The target is a DNA-binding MarR family transcriptional regulator from Actinomycetes.

Target sequence: MGNDELTERERAAWQISIRMLEALRSRLEQQLQADSGLSLADYSVLSVLSEAPGGRLRLYELCREVRWEKSRLHHQLTRMAKRDLVDRERRGSRGIEAAITAHGFAVIREAAPGHAGAVRQLFVNPVSPADLEQFAETANSILRNLDTGQ

Starting minibinder: MSELERAAEELFRRAGRESRELRRRGVDVRPANRAYRRRFWRIAKEAGVDDEEEYRVYRAAAFVYARYAR

Here is the predicted structure of the unmutated complex.
């Protein structure tokens, strides 16, 4: 831990990865806002809920899926509830769940093709299929390490 | 078409029409939409369907809602 510094090659790979992710996030945020009036945060919550069994998740499960702090998720859900995109309801013995509404479903279903098109144009098209596969393998290795080191 | 599917379609057609009317009048649609959603969940529970079937029907009904809420 003490004196382990990144090599030039390691530093370059790290810096480019961060710059790429920030640029993608910025461009995808612009696309969602222009096409659908959604933030990436809106889309992330809707996407996770729309894929969840029953269209709903307990708040701690949703936090885990979006990888946000509880307070951030709470504020986001409050904003989205005001727009009838999600609802928060107490279900069963003790838990509050977030549920996608019918309006939220319509919104993400309408937004998803354009968002997928933007991802294709910005992230998929610039690289060969082989390079994309290699990128995914590399990213998965890093994600597995992050999930294990919790 | 199952009884649950028919009930959900009818329920969400009404919800969509009501949402359109409430919005035209400047009235908050959320309470009515919450009531329709809770009614759907009650009907599905009484029908005894599992979570997978409930969600399949709910997704289809959401598109009915969207069509009539325009």
């Amino acid at each position: 831990m003490g004196n382990d510094e990144l090599t030039e090659r390691e530093r370059a790979a790290w810096q480019i990865s961060i710059r790429m992710l920030e640029a993608l996030r910025s461009r995808l945020e612009q696309q969602l806002q222009a096409d659908s009036g959604l933030s990436l945060a809106d889309y992330s919550v809707l996407s996770v809920l729309s894929e969840a069994p029953g269209g709903r998740l307990r708040l701690y499960e949703l936090c885990r899926e979006v990888r946000w702090e509880k307070s951030r998720l709470h504020h986001q859900l409050t904003r989205m509830a005001k727009r009838d995109l999600v609802d928060r309801e107490r279900r069963g013995s003790r838990g509050i769940e977030a549920a996608i509404t019918a309006h939220g479903f319509a919104v993400i279903r309408e937004a998803a093709p354009g968002h997928a098109g933007a991802v294709r144009q910005l992230f998929v098209n610039p690289v060969s299929p082989a390079d994309l596969e290699q990128f995914a393998e590399t990213a998965n290795s890093i994600l597995r390490n992050l999930d294990t080191g919790q | 078409m199952s009884e649950l599917e028919r009930a959900a379609e009818e329920l969400f057609r009404r919800a969509g029409r009501e949402s359109r009317e409430l919005r035209r009048r400047g009235v908050d649609v959320r309470p009515a939409n919450r009531a329709y959603r809770r009614r759907f969940w009650r009907i599905a529970k009484e029908a005894g369907v599992d979570d997978e079937e409930e969600y399949r029907v709910y997704r289809a009904a959401a598109f009915v809602y969207a069509r009539y809420a325009r």

All structures and binding effects here are computed, not measured.

Under Asn33Tyr + Arg34Lys, the predicted affinity of this binder moves downward. In the starting design, these helix 2 residues hydrogen-bond to target Asp84 and form a salt bridge with target Asp87, respectively. The mutant cannot be placed reliably, and neither substitution can be blamed alone. The starting design remains the incumbent, our best so far.

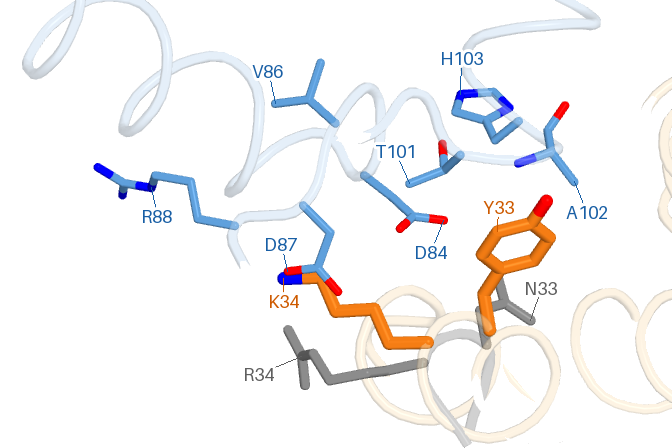
Asn33Tyr + Arg34Lys overlaid on the earlier pose, with old side chains gray, new ones orange, and target residues, including Asp84 and Asp87, blue. In every panel, a dashed line is a polar contact in that particular model; the text follows the consensus of the predictions, so the two can differ.

Here is the call for Arg34Lys + Phe63Tyr: predicted binding is about flat. Lysine keeps the salt bridge to target Asp87 and adds a hydrogen bond to the target's Arg88 backbone, while tyrosine, like phenylalanine, rests against target Arg109. Conserving charge and ring shape seems tolerated, but the incumbent stays.

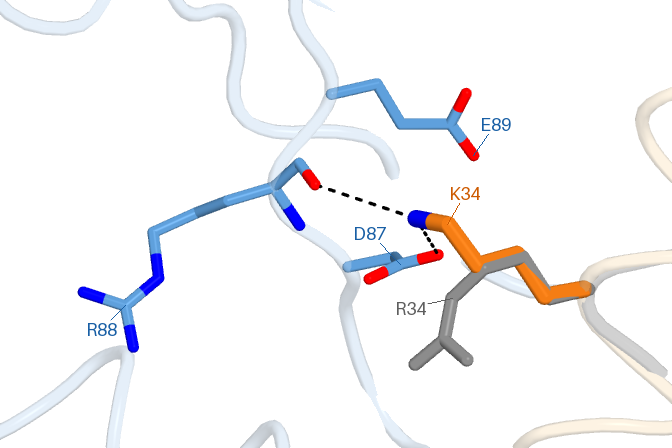
Arg34Lys beside target Asp87, Arg88 and Glu89.

Predicted consequence of Ala62Gln + Ala66Ser: greatly weakened binding. On binder helix 3, Ala62 sits against target Ala102 and Phe105, while Ala66 grazes target Ala106. No dependable pose emerges; perhaps the helices approach too closely for larger, polar side chains.

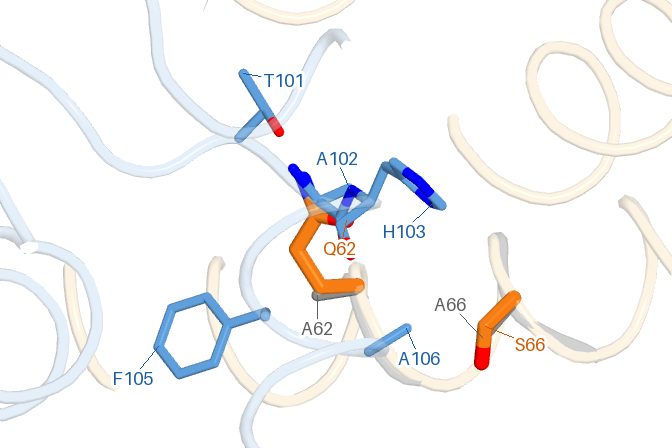
Ala62Gln + Ala66Ser overlaid on the earlier pose, near target Ala102, Phe105 and Ala106.

For binding to the target, Arg34Asn + Phe63Trp is predicted to be highly detrimental. The pair removes the charge facing target Asp87 and enlarges the ring beside target Arg109. Either could hurt, and the mutant's placement is too uncertain to say which.

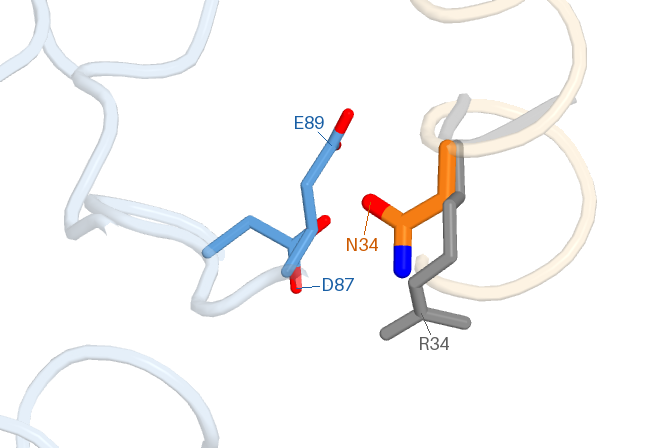
Arg34Asn with target Asp87 and Glu89.

Model output for Glu52Arg + Tyr55Phe: improved binding to the target. Losing the hydroxyl at binder position 55 removes a hydrogen bond to the target's Ser50 backbone, but the ring lies against target Ser50, Gly54, Gly55 and Phe105. Binder position 52 has no lasting contact before or after, though its charge reversal could matter at a distance. Both substitutions enter the new incumbent.

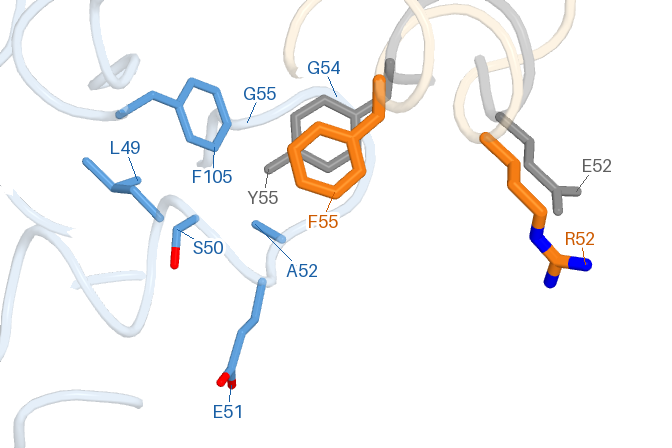
Glu52Arg + Tyr55Phe with target Ser50, Gly54, Gly55 and Phe105.

Under Phe12Val, modelled affinity moves sharply downward. Phe12 reaches from binder helix 1 to target Ala102, and the mutant finds no convincing pose. Valine is also hydrophobic, but probably too short to fill that space.

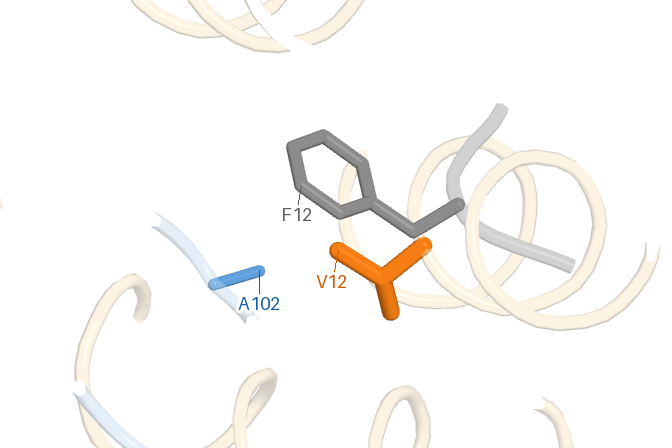
Phe12Val opposite target Ala102.

Here is the call for Asp51Glu + Tyr58Phe: computed binding is up. Binder Asp51 only brushes target Pro53 and Gly54, whereas glutamate, one carbon longer, forms a salt bridge with target Arg56. The ring at 58 trades a backbone hydrogen bond to target Ile100 and contact with target Phe105 for packing against the target's Thr101 and Ala102. Binder Phe55 also exchanges target Phe105 for Ile100. The pair is carried forward, with the credit undivided.

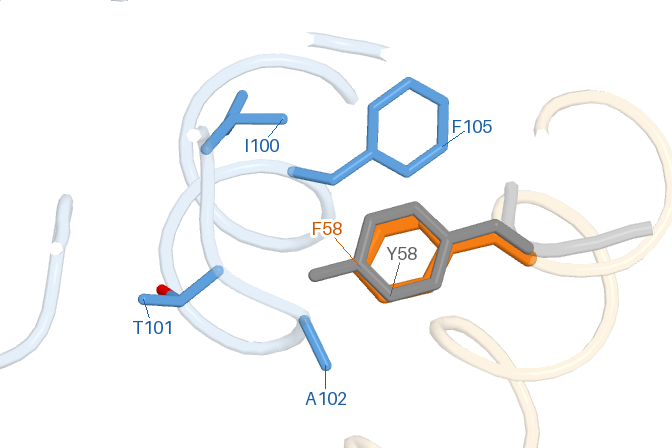
Tyr58Phe among target Ile100, Thr101, Ala102 and Phe105.

Expected consequence of Arg34Leu + Arg70Tyr: weakened binding. Binder position 70 goes from skimming target Glu110 to packing and hydrogen bonding with target His103, but leucine cannot keep the salt bridge to target Asp87. The lost charge pair plausibly outweighs the new contact.

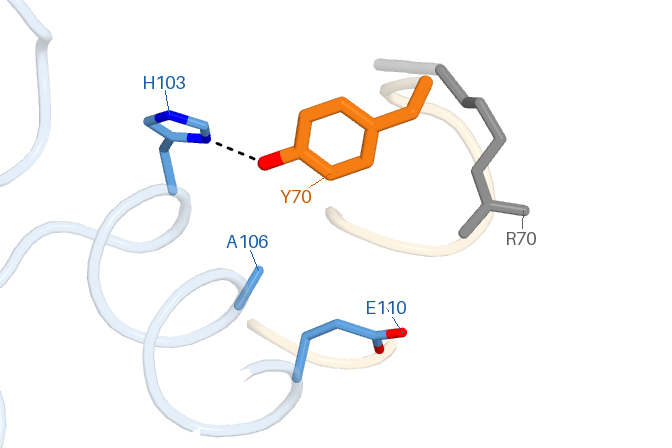
Arg70Tyr near target His103, Ala106 and Glu110.

For binding to the target, Phe63Leu is predicted to be beneficial. Leucine retains contact with target Arg109 and also meets target Phe105, suggesting that a branched side chain fits this helix face better than a flat ring. This substitution acts alone, so it earns the credit, and it joins the incumbent.

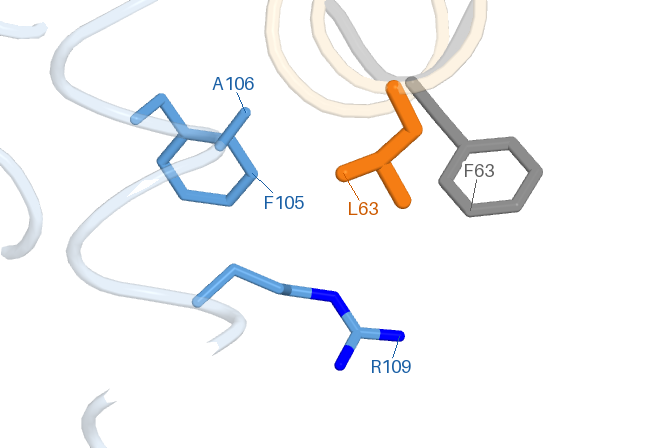
Phe63Leu beside target Phe105, Ala106 and Arg109.

Model output for Arg30Asn: essentially unaltered binding. Binder Arg30 lies against target Lys82 and Asp84; asparagine keeps the latter contact and hydrogen-bonds to the target's Ala81 backbone. Elsewhere, new packing appears while binder Arg38 loses its salt bridge to target Glu89. These changes may cancel, and the incumbent stands.

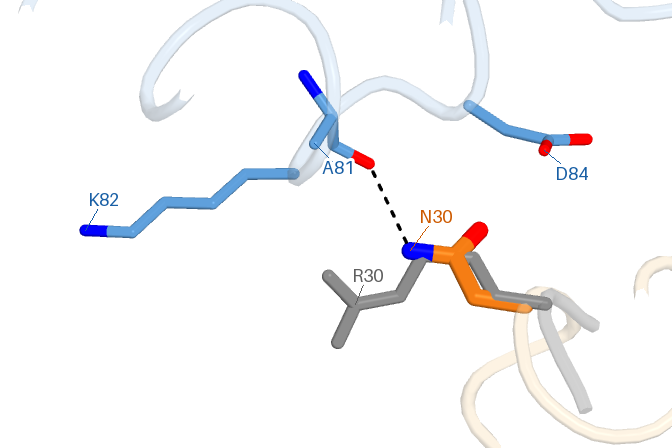
Arg30Asn with target Ala81, Lys82 and Asp84.

Under Phe12Asp + Leu63Phe, predicted affinity moves far downward. The mutant, which has no trustworthy pose, undoes the favorable leucine and replaces the ring beside target Ala102 with a short, charged group. Burying a carboxylate is costly, so both substitutions may contribute.

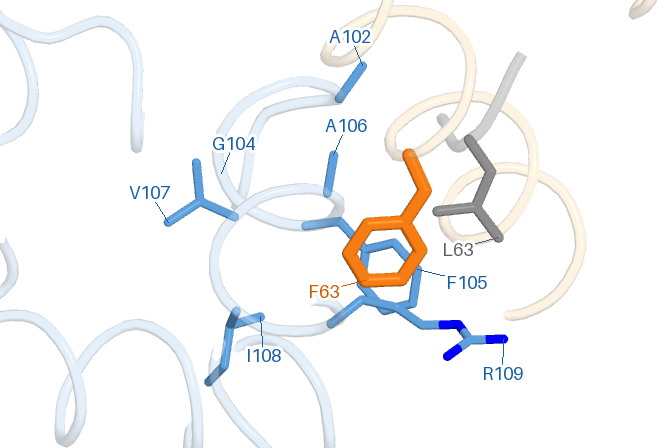
Leu63Phe overlaid on the earlier pose, near target Phe105 and Arg109.

Here is the call for Ala62Val: modelled binding is steeply down. Just two extra methyl groups, facing target Ala102 and Phe105, leave the binder without a reliable placement. This supports the tight fit suspected with glutamine, although valine's weaker preference for helices could also matter.

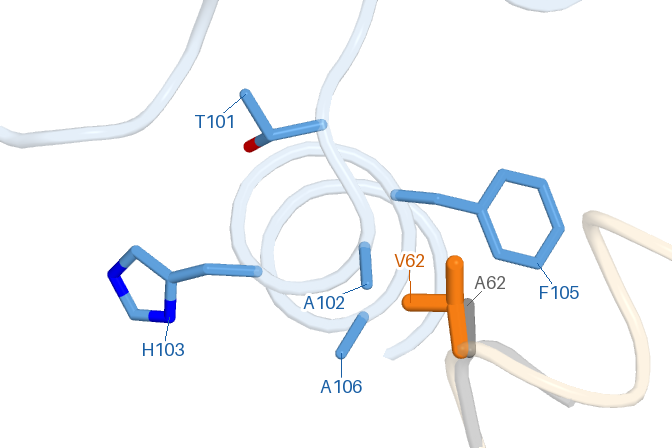
Ala62Val overlaid on the earlier pose, near target Ala102 and Phe105.

Computed consequence of Arg30Lys: roughly preserved binding. Lysine, also long and positive, touches target Lys82 and Asp84 just as arginine does. The incumbent is retained.

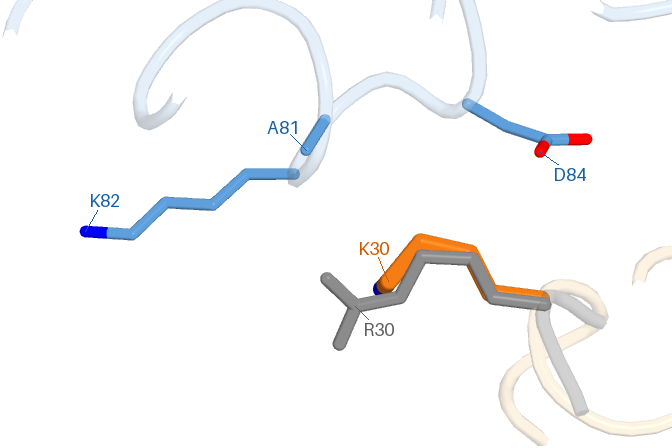
Arg30Lys with target Ala81, Lys82 and Asp84.

For binding to the target, Phe55Thr + Arg59Trp is expected to be severely detrimental. Binder Phe55 covers target Ser50, Pro53, Gly54, Gly55 and Ile100, whereas threonine offers only a hydrogen bond to that glycine's backbone at 54. Tryptophan keeps arginine's contact with target Phe105 and spreads onto the target's Ser50, Gly55 and Ile100, while binder Glu51 loses its salt bridge to target Arg56. A ring supplied from the next helical turn apparently cannot replace the original arrangement.

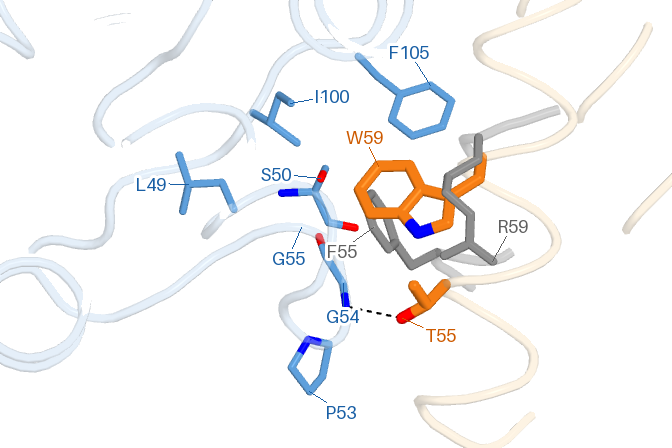
Phe55Thr + Arg59Trp with target Ser50, Gly54, Gly55, Ile100 and Phe105.

Model output for Phe12Tyr: practically unaltered binding. Tyrosine still leans on target Ala102. Set beside valine and aspartate, it suggests that this position needs a large ring and tolerates a hydroxyl. The incumbent keeps phenylalanine.

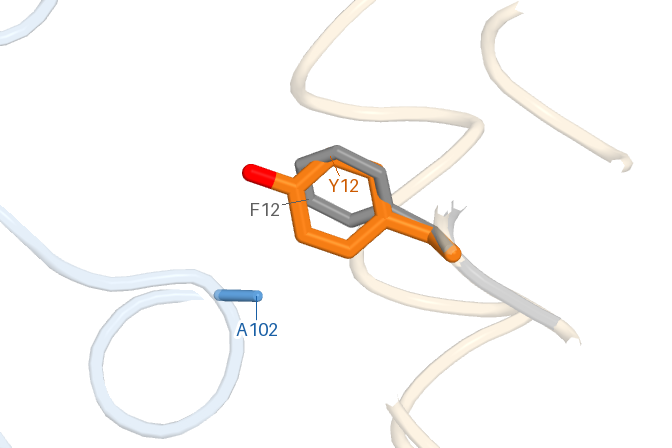
Phe12Tyr opposite target Ala102.

Under Trp41Lys, predicted affinity hardly moves. Tryptophan lies across target Glu89 and Ala99; lysine instead forms a salt bridge with that glutamate, but sits near the like charge of target Arg56, and binder Arg38 loses its own bridge. The exchange looks even and is not adopted.

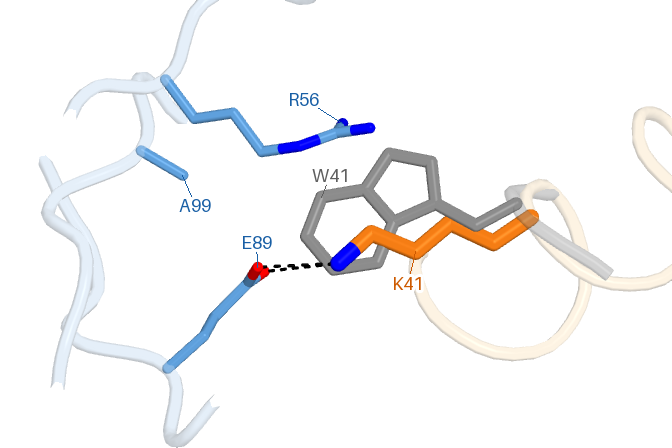
Trp41Lys among target Arg56, Glu89 and Ala99.

Here is the call for Arg30Val: expected binding is about flat. Valine gives up target Lys82 but touches target Asp84, as binder Val29 now does, and the bridge from binder Arg38 again disappears. Position 30 seems undemanding, and the incumbent is unchanged.

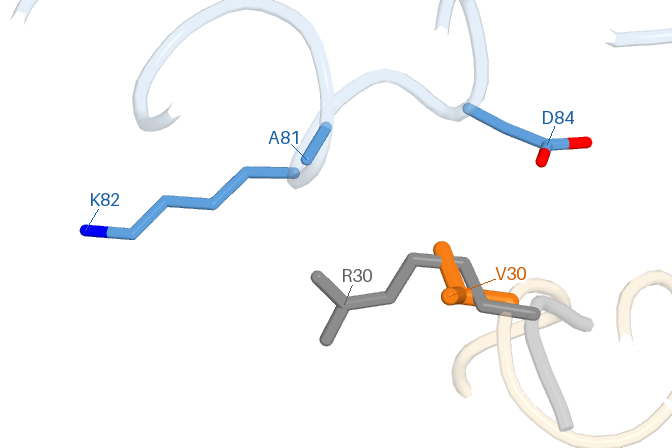
Arg30Val with target Ala81, Lys82 and Asp84.

Predicted consequence of Arg52Gln + Arg59Phe: much weaker binding. In the incumbent, these arginines touch target Pro53 and Phe105, respectively. The mutant lacks a credible pose, so contacts cannot explain the loss. Both mutants with a ring at 59 fare badly, but each carries a second substitution.

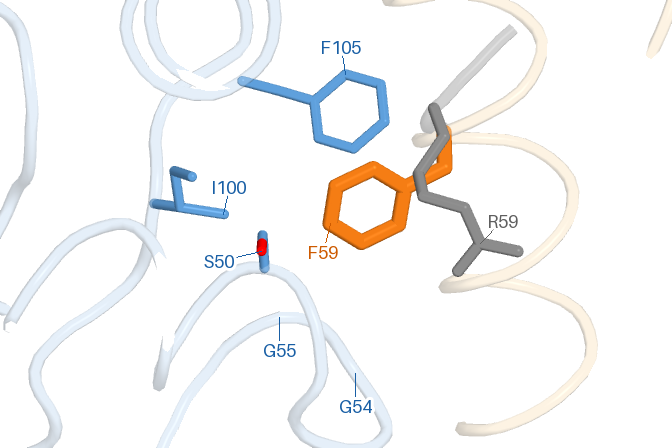
Arg59Phe near target Ser50, Ile100 and Phe105.

For binding to the target, Phe55Tyr + Phe58Tyr is predicted to be about neutral. Binder Tyr55 hydrogen-bonds to the target backbone at Ser50, and binder Tyr58 does so at Ile100 and Ala102, but each gives up some packing. Since restoring both hydroxyls changes little, the earlier gains may owe something to the substitutions at 51 and 52, though no mutant isolates them. The incumbent stays.

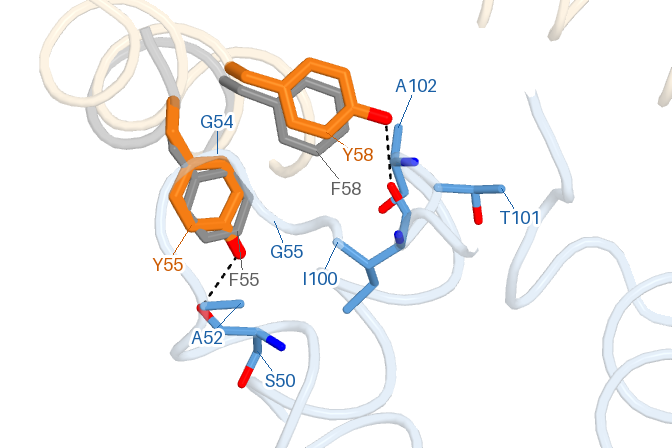
Phe55Tyr + Phe58Tyr with target Ser50, Ile100 and Ala102.

The best design overall carries Asp51Glu + Glu52Arg + Tyr55Phe + Tyr58Phe + Phe63Leu. Its interface is modelled with confidence, and it is predicted to bind far better than the starting design.

Final sequence: MSELERAAEELFRRAGRESRELRRRGVDVRPANRAYRRRFWRIAKEAGVDEREEFRVFRAAALVYARYAR

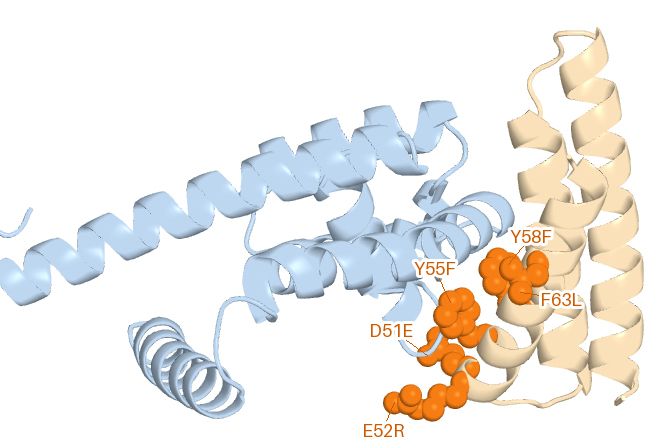
The final complex, with the target pale blue, the binder pale orange and side chains that differ from the start as orange spheres.

The predictions favor a closely fitting, mostly nonpolar helix 3 against the target's Ala102, Phe105 and Arg109 and its loop from Pro53 to Gly55. On the binder, that means alanine at 62, leucine at 63 and phenylalanine or tyrosine at 55 and 58, supported by a ring at 12. Around this core they favor complementary charges: positive binder residues at 34 and 37 facing target Asp87 and Glu89, and binder glutamates at 51 and 54 facing target Arg56, although 37 and 54 are never varied. Binder position 30 accepts diverse side chains, and 41 accepts tryptophan or lysine.

The clearest things to avoid are added bulk at binder position 62 and a small side chain at 12. Paired substitutions also caution against losing the charge at 34, the ring at 55, the asparagine at 33 or the arginines at 52 and 59. An extra hydrogen bond is no guarantee of better predicted binding.